# Fitting a nanobody to a bacterial ester cyclase

A methionine, flexible and greasy, sits beside a phenylalanine in a loop of our target, a bacterial ester cyclase. Our binder is a nanobody of 118 residues, numbered sequentially along its chain.

Target: MSEANKAVVRRIVEEVWNGKKHDMIDKFYAADFVNVDPSSPEVKNLEQFKQWVAVMNAGFPDEQVTIVDMVAEGDKVAKQWSAKATHTGEFMGIPPTNKKADMFGITIYRIFDGKVKECVWSYDTYGFMVQLGVIPSE

Starting nanobody: QVQLQESGGGLVQAGGSLRLSCAASGYTISTLAVGWYRQAPGKEREFVAAIFLSGSTVYADSVKGRFTISRDNAKNTVYLQMNSLKPEDTAVYYCAANDFGRPFKRYWGQGTQVTVSS

This is the structural model for those sequences.
Amino acid sequence: MSEANKAVVRRIVEEVWNGKKHDMIDKFYAADFVNVDPSSPEVKNLEQFKQWVAVMNAGFPDEQVTIVDMVAEGDKVAKQWSAKATHTGEFMGIPPTNKKADMFGITIYRIFDGKVKECVWSYDTYGFMVQLGVIPSE
Amino acid sequence: QVQLQESGGGLVQAGGSLRLSCAASGYTISTLAVGWYRQAPGKEREFVAAIFLSGSTVYADSVKGRFTISRDNAKNTVYLQMNSLKPEDTAVYYCAANDFGRPFKRYWGQGTQVTVSS
């Protein structure tokens, strides 16, 4: 139940994000998956999400995600995470800056029959952009 | 929505100069990054230069030393000064921006033609 849903989220972090096994997205995500990300509002469905994952990997191929904490109730799992990465590739049209960045956020998953049906994202894009030198640090 | 309008394109002889402008308007809080891209016939769009909110700049190797990107915050306008132009610089030049409120969403202009004759 809740522990099984947490295990799905742990496997996603291990295999898809950290293991770079992007072909496994279809294993963990429902075909009618819905994505909600205010920082990336064009990413709404499974195909757009796969494209987003590929864009993140191209810009930050060394990204490693750590699960800081995880709570679950019913069909929802809230994952508190951190990520470390280096901007070594083009990202959203922004050429590589070669800067290191830490990102922090929370993702809420809704899981049905062992598959993710919905994600809601909130993460610190301001701090991220400061670290990349896009926003002034002072 | 951020709206971008390029201007300053045209026909110029090799070795000449042009200055492109990218003026931003519409509902926007701030612009995180403004970039110039170009696309020649039969080729993929390629990065040219970018200026960030911080003032930092980045250039493609093919234009370093010849092109300069700058910003006029009072006019909400970004410029691309193109010097020592070559026939291979011929392309449609596009500006693109990332808005502070939606930092990973890109807004594109319609493009301006630059033609460099030999």

Every structure and binding verdict here is a computed prediction, untested by experiment.

## Design 1: G101N

Q: Binder G101 lies in CDR3, the third binding loop, with unknown contacts because the starting nanobody cannot be placed reliably. Is the predicted effect of G101N on affinity positive, negative, or null?

A: Positive, and this becomes our working design. N101 makes no lasting target contact, so contacts cannot explain the gain. Replacing flexible glycine may steady the loop.

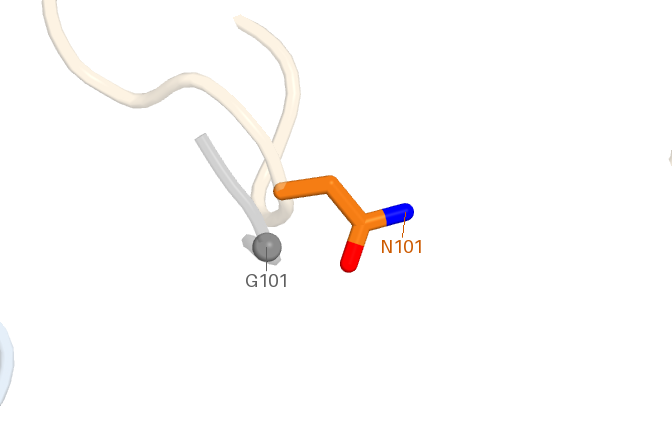
G101N, with the old side chain gray and the new one orange; target residues, blue in other close-ups, are too distant to appear. Here and below, any dashes link polar atoms that lie close in one sampled model; a bond that most other predictions lack is treated as absent in the text.

## Design 2: F52V

Q: Binder F52, in CDR2, rests against target I94 and V134. Does F52V leave predicted binding unchanged?

A: No, it goes down, so F52 stays. No reliable pose emerges, perhaps because valine is too short to bridge those hydrophobic residues.

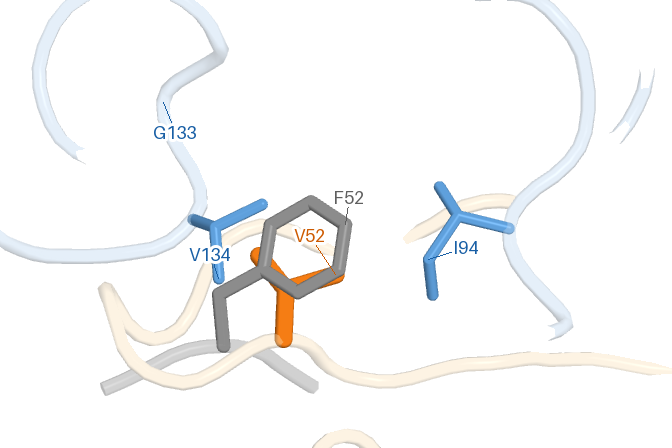
F52V beside target I94, G133 and V134.

## Design 3: S54N+F104D

Q: Binder S54, in CDR2, hydrogen-bonds to the target backbone at G133 and V134 and touches P136. F104, in CDR3, contacts target S39, F91, M92, T125 and M129. Is S54N+F104D expected to bind more tightly or more loosely than the working design?

A: Far more loosely, with no convincing placement, and we keep neither mutation. Burying aspartate's charge among greasy residues could be costly, but asparagine might also disturb serine's hydrogen bonding.

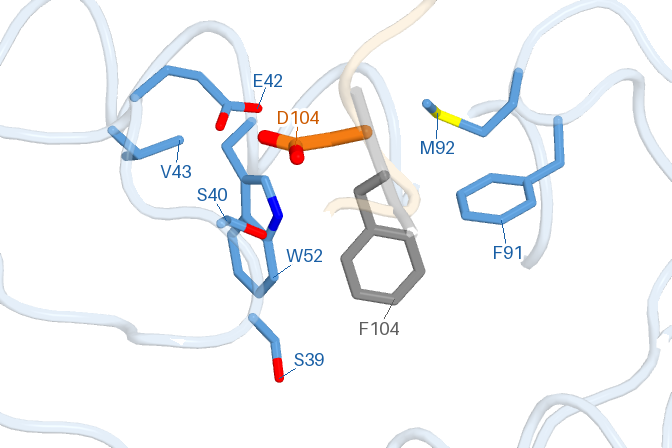
F104D laid onto the earlier pose, with target residues including S39, F91 and M92.

## Design 4: L32W+F104L

Q: Binder L32, in CDR1, touches target M129, V134 and I135, while F104 lies against the target patch around F91 and M92. Is L32W+F104L predicted to bind more strongly?

A: Yes, it appears to, and both mutations carry forward. The pose shifts. W32 covers target F91, M92, I94, M129 and V134. L104 settles against target E42, V43, Q48, Q51 and W52, its backbone hydrogen-bonding to E42. Binder S54 gains packing against target V134 and I135, and binder F100 against target T125. Plausibly, tryptophan takes over much of phenylalanine's former patch while leucine extends the interface, though we cannot divide the credit.

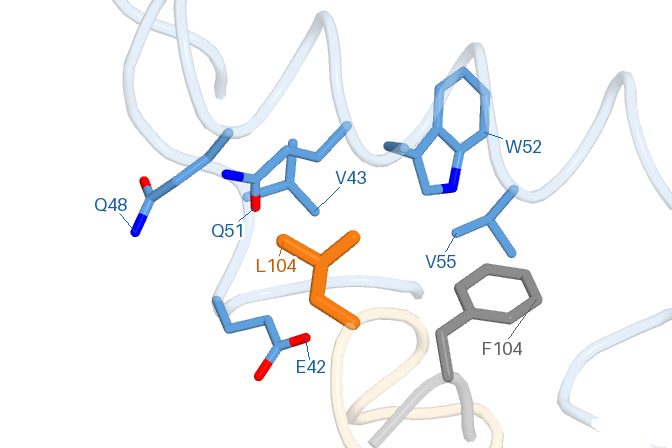
F104L, with the old binder laid onto the new pose, near target E42, V43, Q48, Q51 and W52.

## Design 5: F52M+L104R

Q: Binder F52 now touches target I94, T97 and V134, and L104 meets the target helix bearing Q48, Q51 and W52. Imagine a version differing only by F52M+L104R. How would its predicted affinity compare?

A: Much lower, so we discard it. The pose becomes uncertain. Losing a flat ring, putting a charge in leucine's place, or both could be responsible.

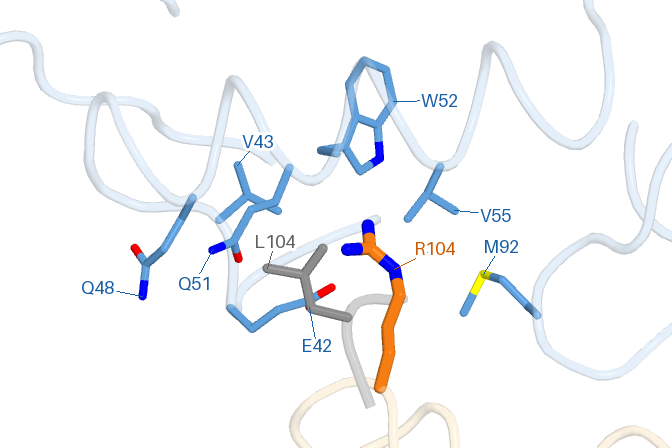
L104R with target residues including E42, Q48, Q51 and W52.

## Design 6: A33V

Q: Binder A33, in CDR1, only grazes target I94. Would A33V make the binder better?

A: Probably not; the prediction is worse, and alanine stays. V33 does press against target I94, but binder R106 loses its packing against target M92. The extra bulk may nudge this target loop away from other partners.

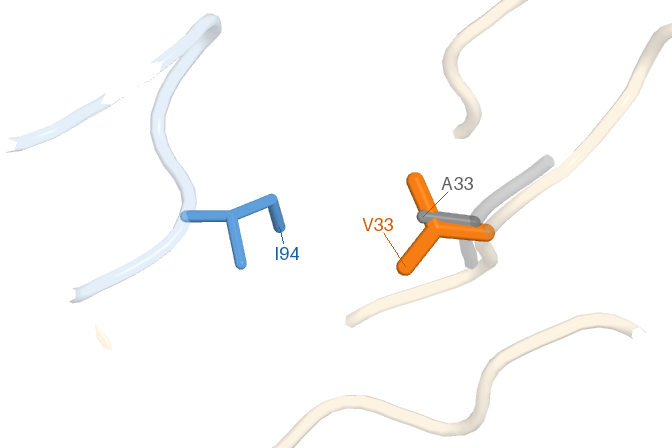
A33V beside target I94.

## Design 7: N98R+F100Y

Q: In CDR3, binder N98 touches target M92 and hydrogen-bonds to its backbone, while F100 contacts target T125, M129 and I135. Is the predicted effect of N98R+F100Y positive, negative, or null?

A: Strongly negative, and neither mutation is kept. No dependable pose remains. Arginine may be too long, or tyrosine's hydroxyl may suit the largely nonpolar patch poorly.

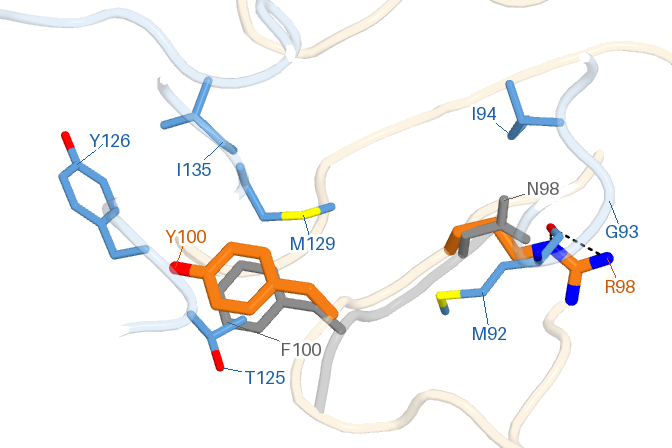
N98R+F100Y with target residues including M92, T125, M129 and I135.

## Design 8: W32L+R106Q

Q: Binder W32 spans the target patch from F91 to V134. R106, in CDR3, lies against target M92 and hydrogen-bonds to its backbone. Does W32L+R106Q leave predicted binding unchanged?

A: No, it falls, and the working design stands. L32 touches target M129, V134 and I135 but misses F91, M92 and I94. Q106 keeps the hydrogen bond without the packing, and binder L53, S54 and F100 also lose contacts. The smaller side chains probably cover less hydrophobic surface.

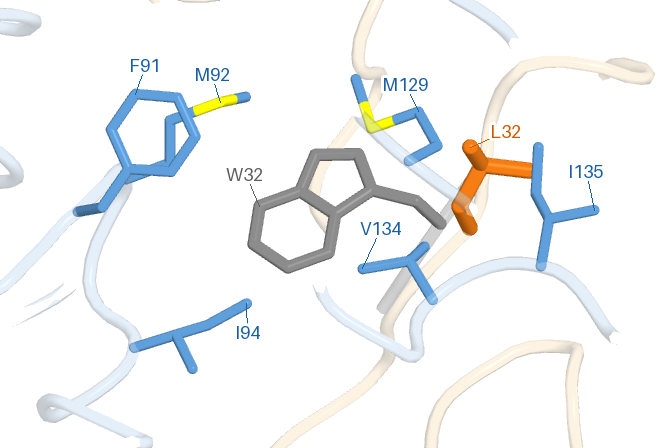
W32L among target F91, M92, I94, M129, V134 and I135.

## Design 9: V58H+L104N

Q: Binder V58, in CDR2, touches target P95, and L104 sits against target E42, V43 and the nearby helix. Should we expect V58H+L104N to bind more tightly or more loosely?

A: Much more loosely, by the prediction, so we drop both. H58 still touches target P95. N104 hydrogen-bonds to the target backbone at Q48 and W52 and contacts Q51 and W52, but loses E42 and V43. New hydrogen bonds may not repay the cost of taking an amide out of water, although histidine could share the blame.

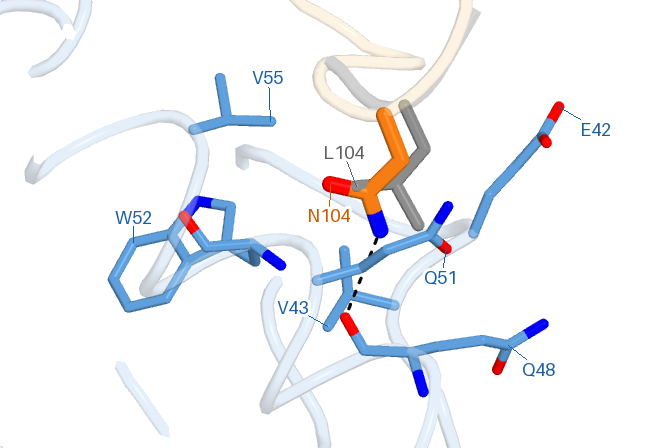
L104N near target E42, V43, Q48, Q51 and W52.

## Design 10: N98R

Q: Binder N98 holds target M92 through packing and a hydrogen bond. Is N98R alone predicted to bind more strongly?

A: No, it appears far weaker, and asparagine stays. This mutation by itself leaves the nanobody without a trustworthy placement, suggesting that a short, neutral amide fits where a long, charged side chain struggles.

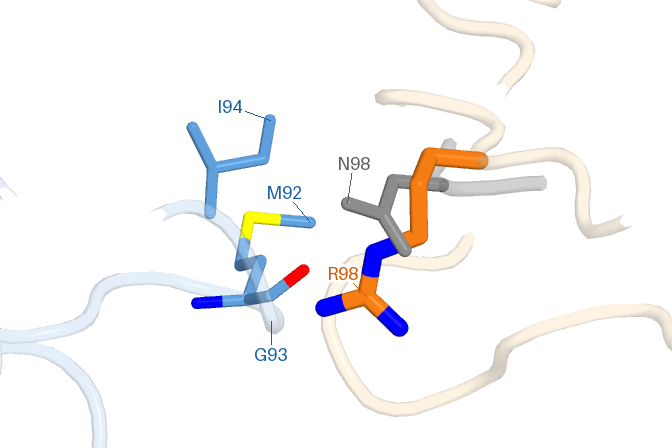
N98R beside target M92, G93 and I94.

## Design 11: K105Y

Q: Binder K105, in CDR3, just brushes target E42 and M92. Imagine making only K105Y. How would the predicted affinity compare?

A: Higher, and Y105 joins the working design. Tyrosine brushes the same residues just as lightly, so the contacts leave this gain unexplained.

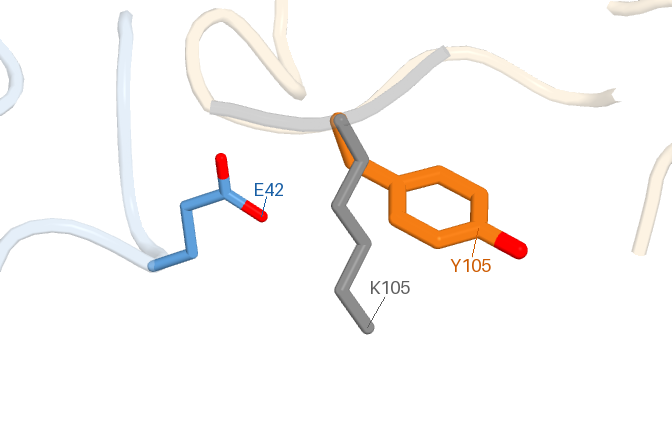
K105Y near target E42.

## Design 12: W32L

Q: Binder W32 now covers target F91, M92, I94, M129, V134 and I135. Would W32L alone make the binder better?

A: Probably not; predicted binding is far worse, and we retain tryptophan. L32 reaches only target M129 and V134. Binder V58 gains contact with target P95, but binder S54, F100 and P103 each lose some packing. With the mutation isolated, we can infer that the broad indole ring matters, probably by bridging separate stretches of the target.

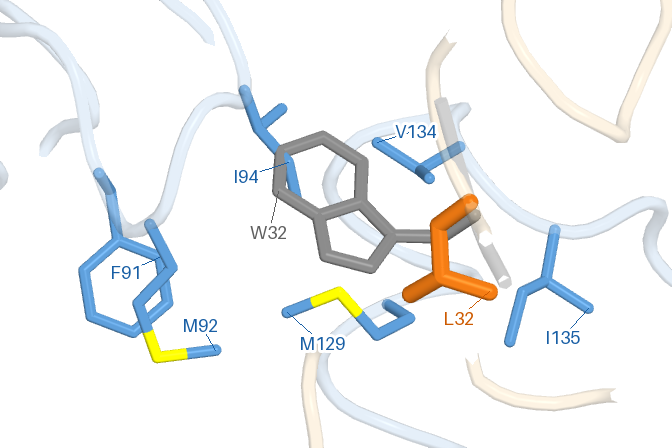
W32L with target F91, M92, I94, M129, V134 and I135.

## Design 13: N98R

Q: With Y105 present, binder N98 still touches and hydrogen-bonds to target M92. Is the predicted effect of N98R here positive, negative, or null?

A: Strongly negative, so N98 remains. This time arginine makes asparagine's contacts, but binder R106 loses both its hydrogen bond and its packing with target M92, and framework residue Y37 stops packing against target G93. Arginine seems to fit only at its neighbors' expense.

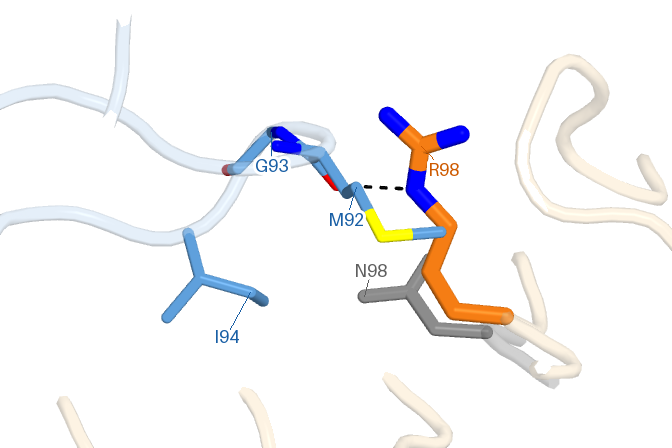
N98R near target M92, G93 and I94.

## Design 14: N98R+F100L

Q: Binder N98 meets target M92, and F100 leans on target T125, M129 and I135. Does N98R+F100L leave predicted binding unchanged?

A: No, it drops sharply, and we take neither mutation. There is no credible pose to inspect. Since N98R alone is so damaging, we learn little about leucine at position 100.

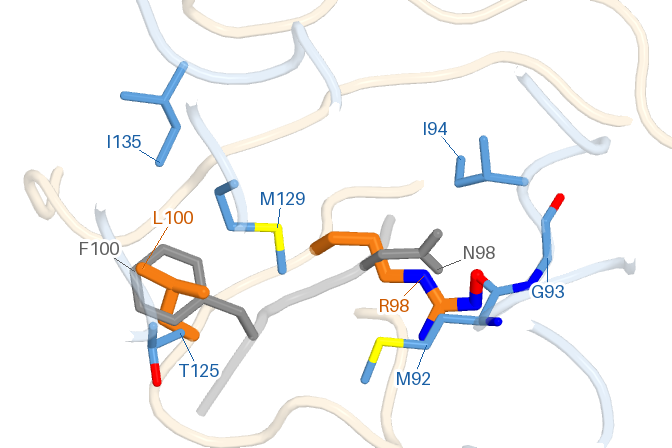
N98R+F100L with target residues including M92, T125, M129 and I135.

## Design 15: A33V

Q: Binder A33 still lies at the edge of contact with target I94. With Y105 in place, is A33V expected to bind more tightly or more loosely?

A: Far more loosely in the prediction, so alanine is retained. V33 meets target I94 and binder V58 gains target P95, but binder Y37, L53 and R106 lose packing against target G93, P136 and M92, respectively. Again, added bulk seems to unsettle the wider fit.

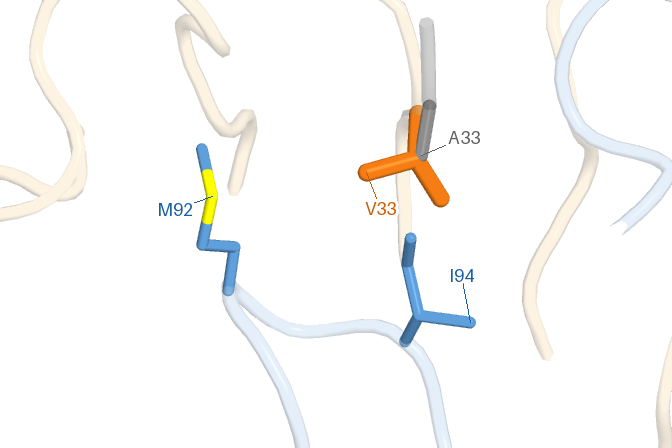
A33V beside target M92 and I94.

## What this target wants

The best design carries L32W+G101N+F104L+K105Y. It is predicted to bind far better than the start, with moderate confidence in its interface.

Final nanobody: QVQLQESGGGLVQAGGSLRLSCAASGYTISTWAVGWYRQAPGKEREFVAAIFLSGSTVYADSVKGRFTISRDNAKNTVYLQMNSLKPEDTAVYYCAANDFNRPLYRYWGQGTQVTVSS

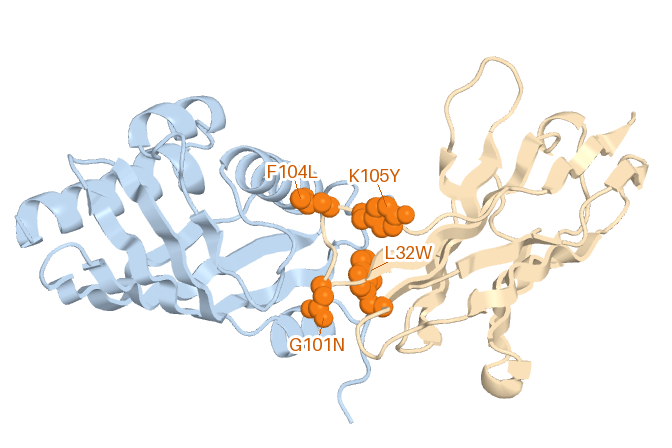
The final complex, with the target pale blue, the binder pale orange and the side chains changed from the start as orange spheres.

The predictions favor aromatic cover for the target's hydrophobic surface: binder W32 across the patch around M92 and V134, F52 against I94 and V134, and, less directly tested, F100 against T125, M129 and I135. They also favor leucine at binder position 104, beside target V43 and W52, although that position only changes in pairs.

Around this packing, the favored design grips the target's backbone. Binder N98 and R106 hydrogen-bond to target M92, Y37 to target G93, S54 to target G133, and the backbones of L53 and S54 to target V134. Binder R102 adds a salt bridge to target E42. Binder N101 and Y105 help for reasons the contacts do not reveal.

The predictions disfavor shrinking binder W32 to leucine or F52 to valine, and enlarging A33 to valine or N98 to arginine. More tentatively, they disfavor polar or charged side chains at 104. On this surface, a new contact must be weighed against those its neighbors lose.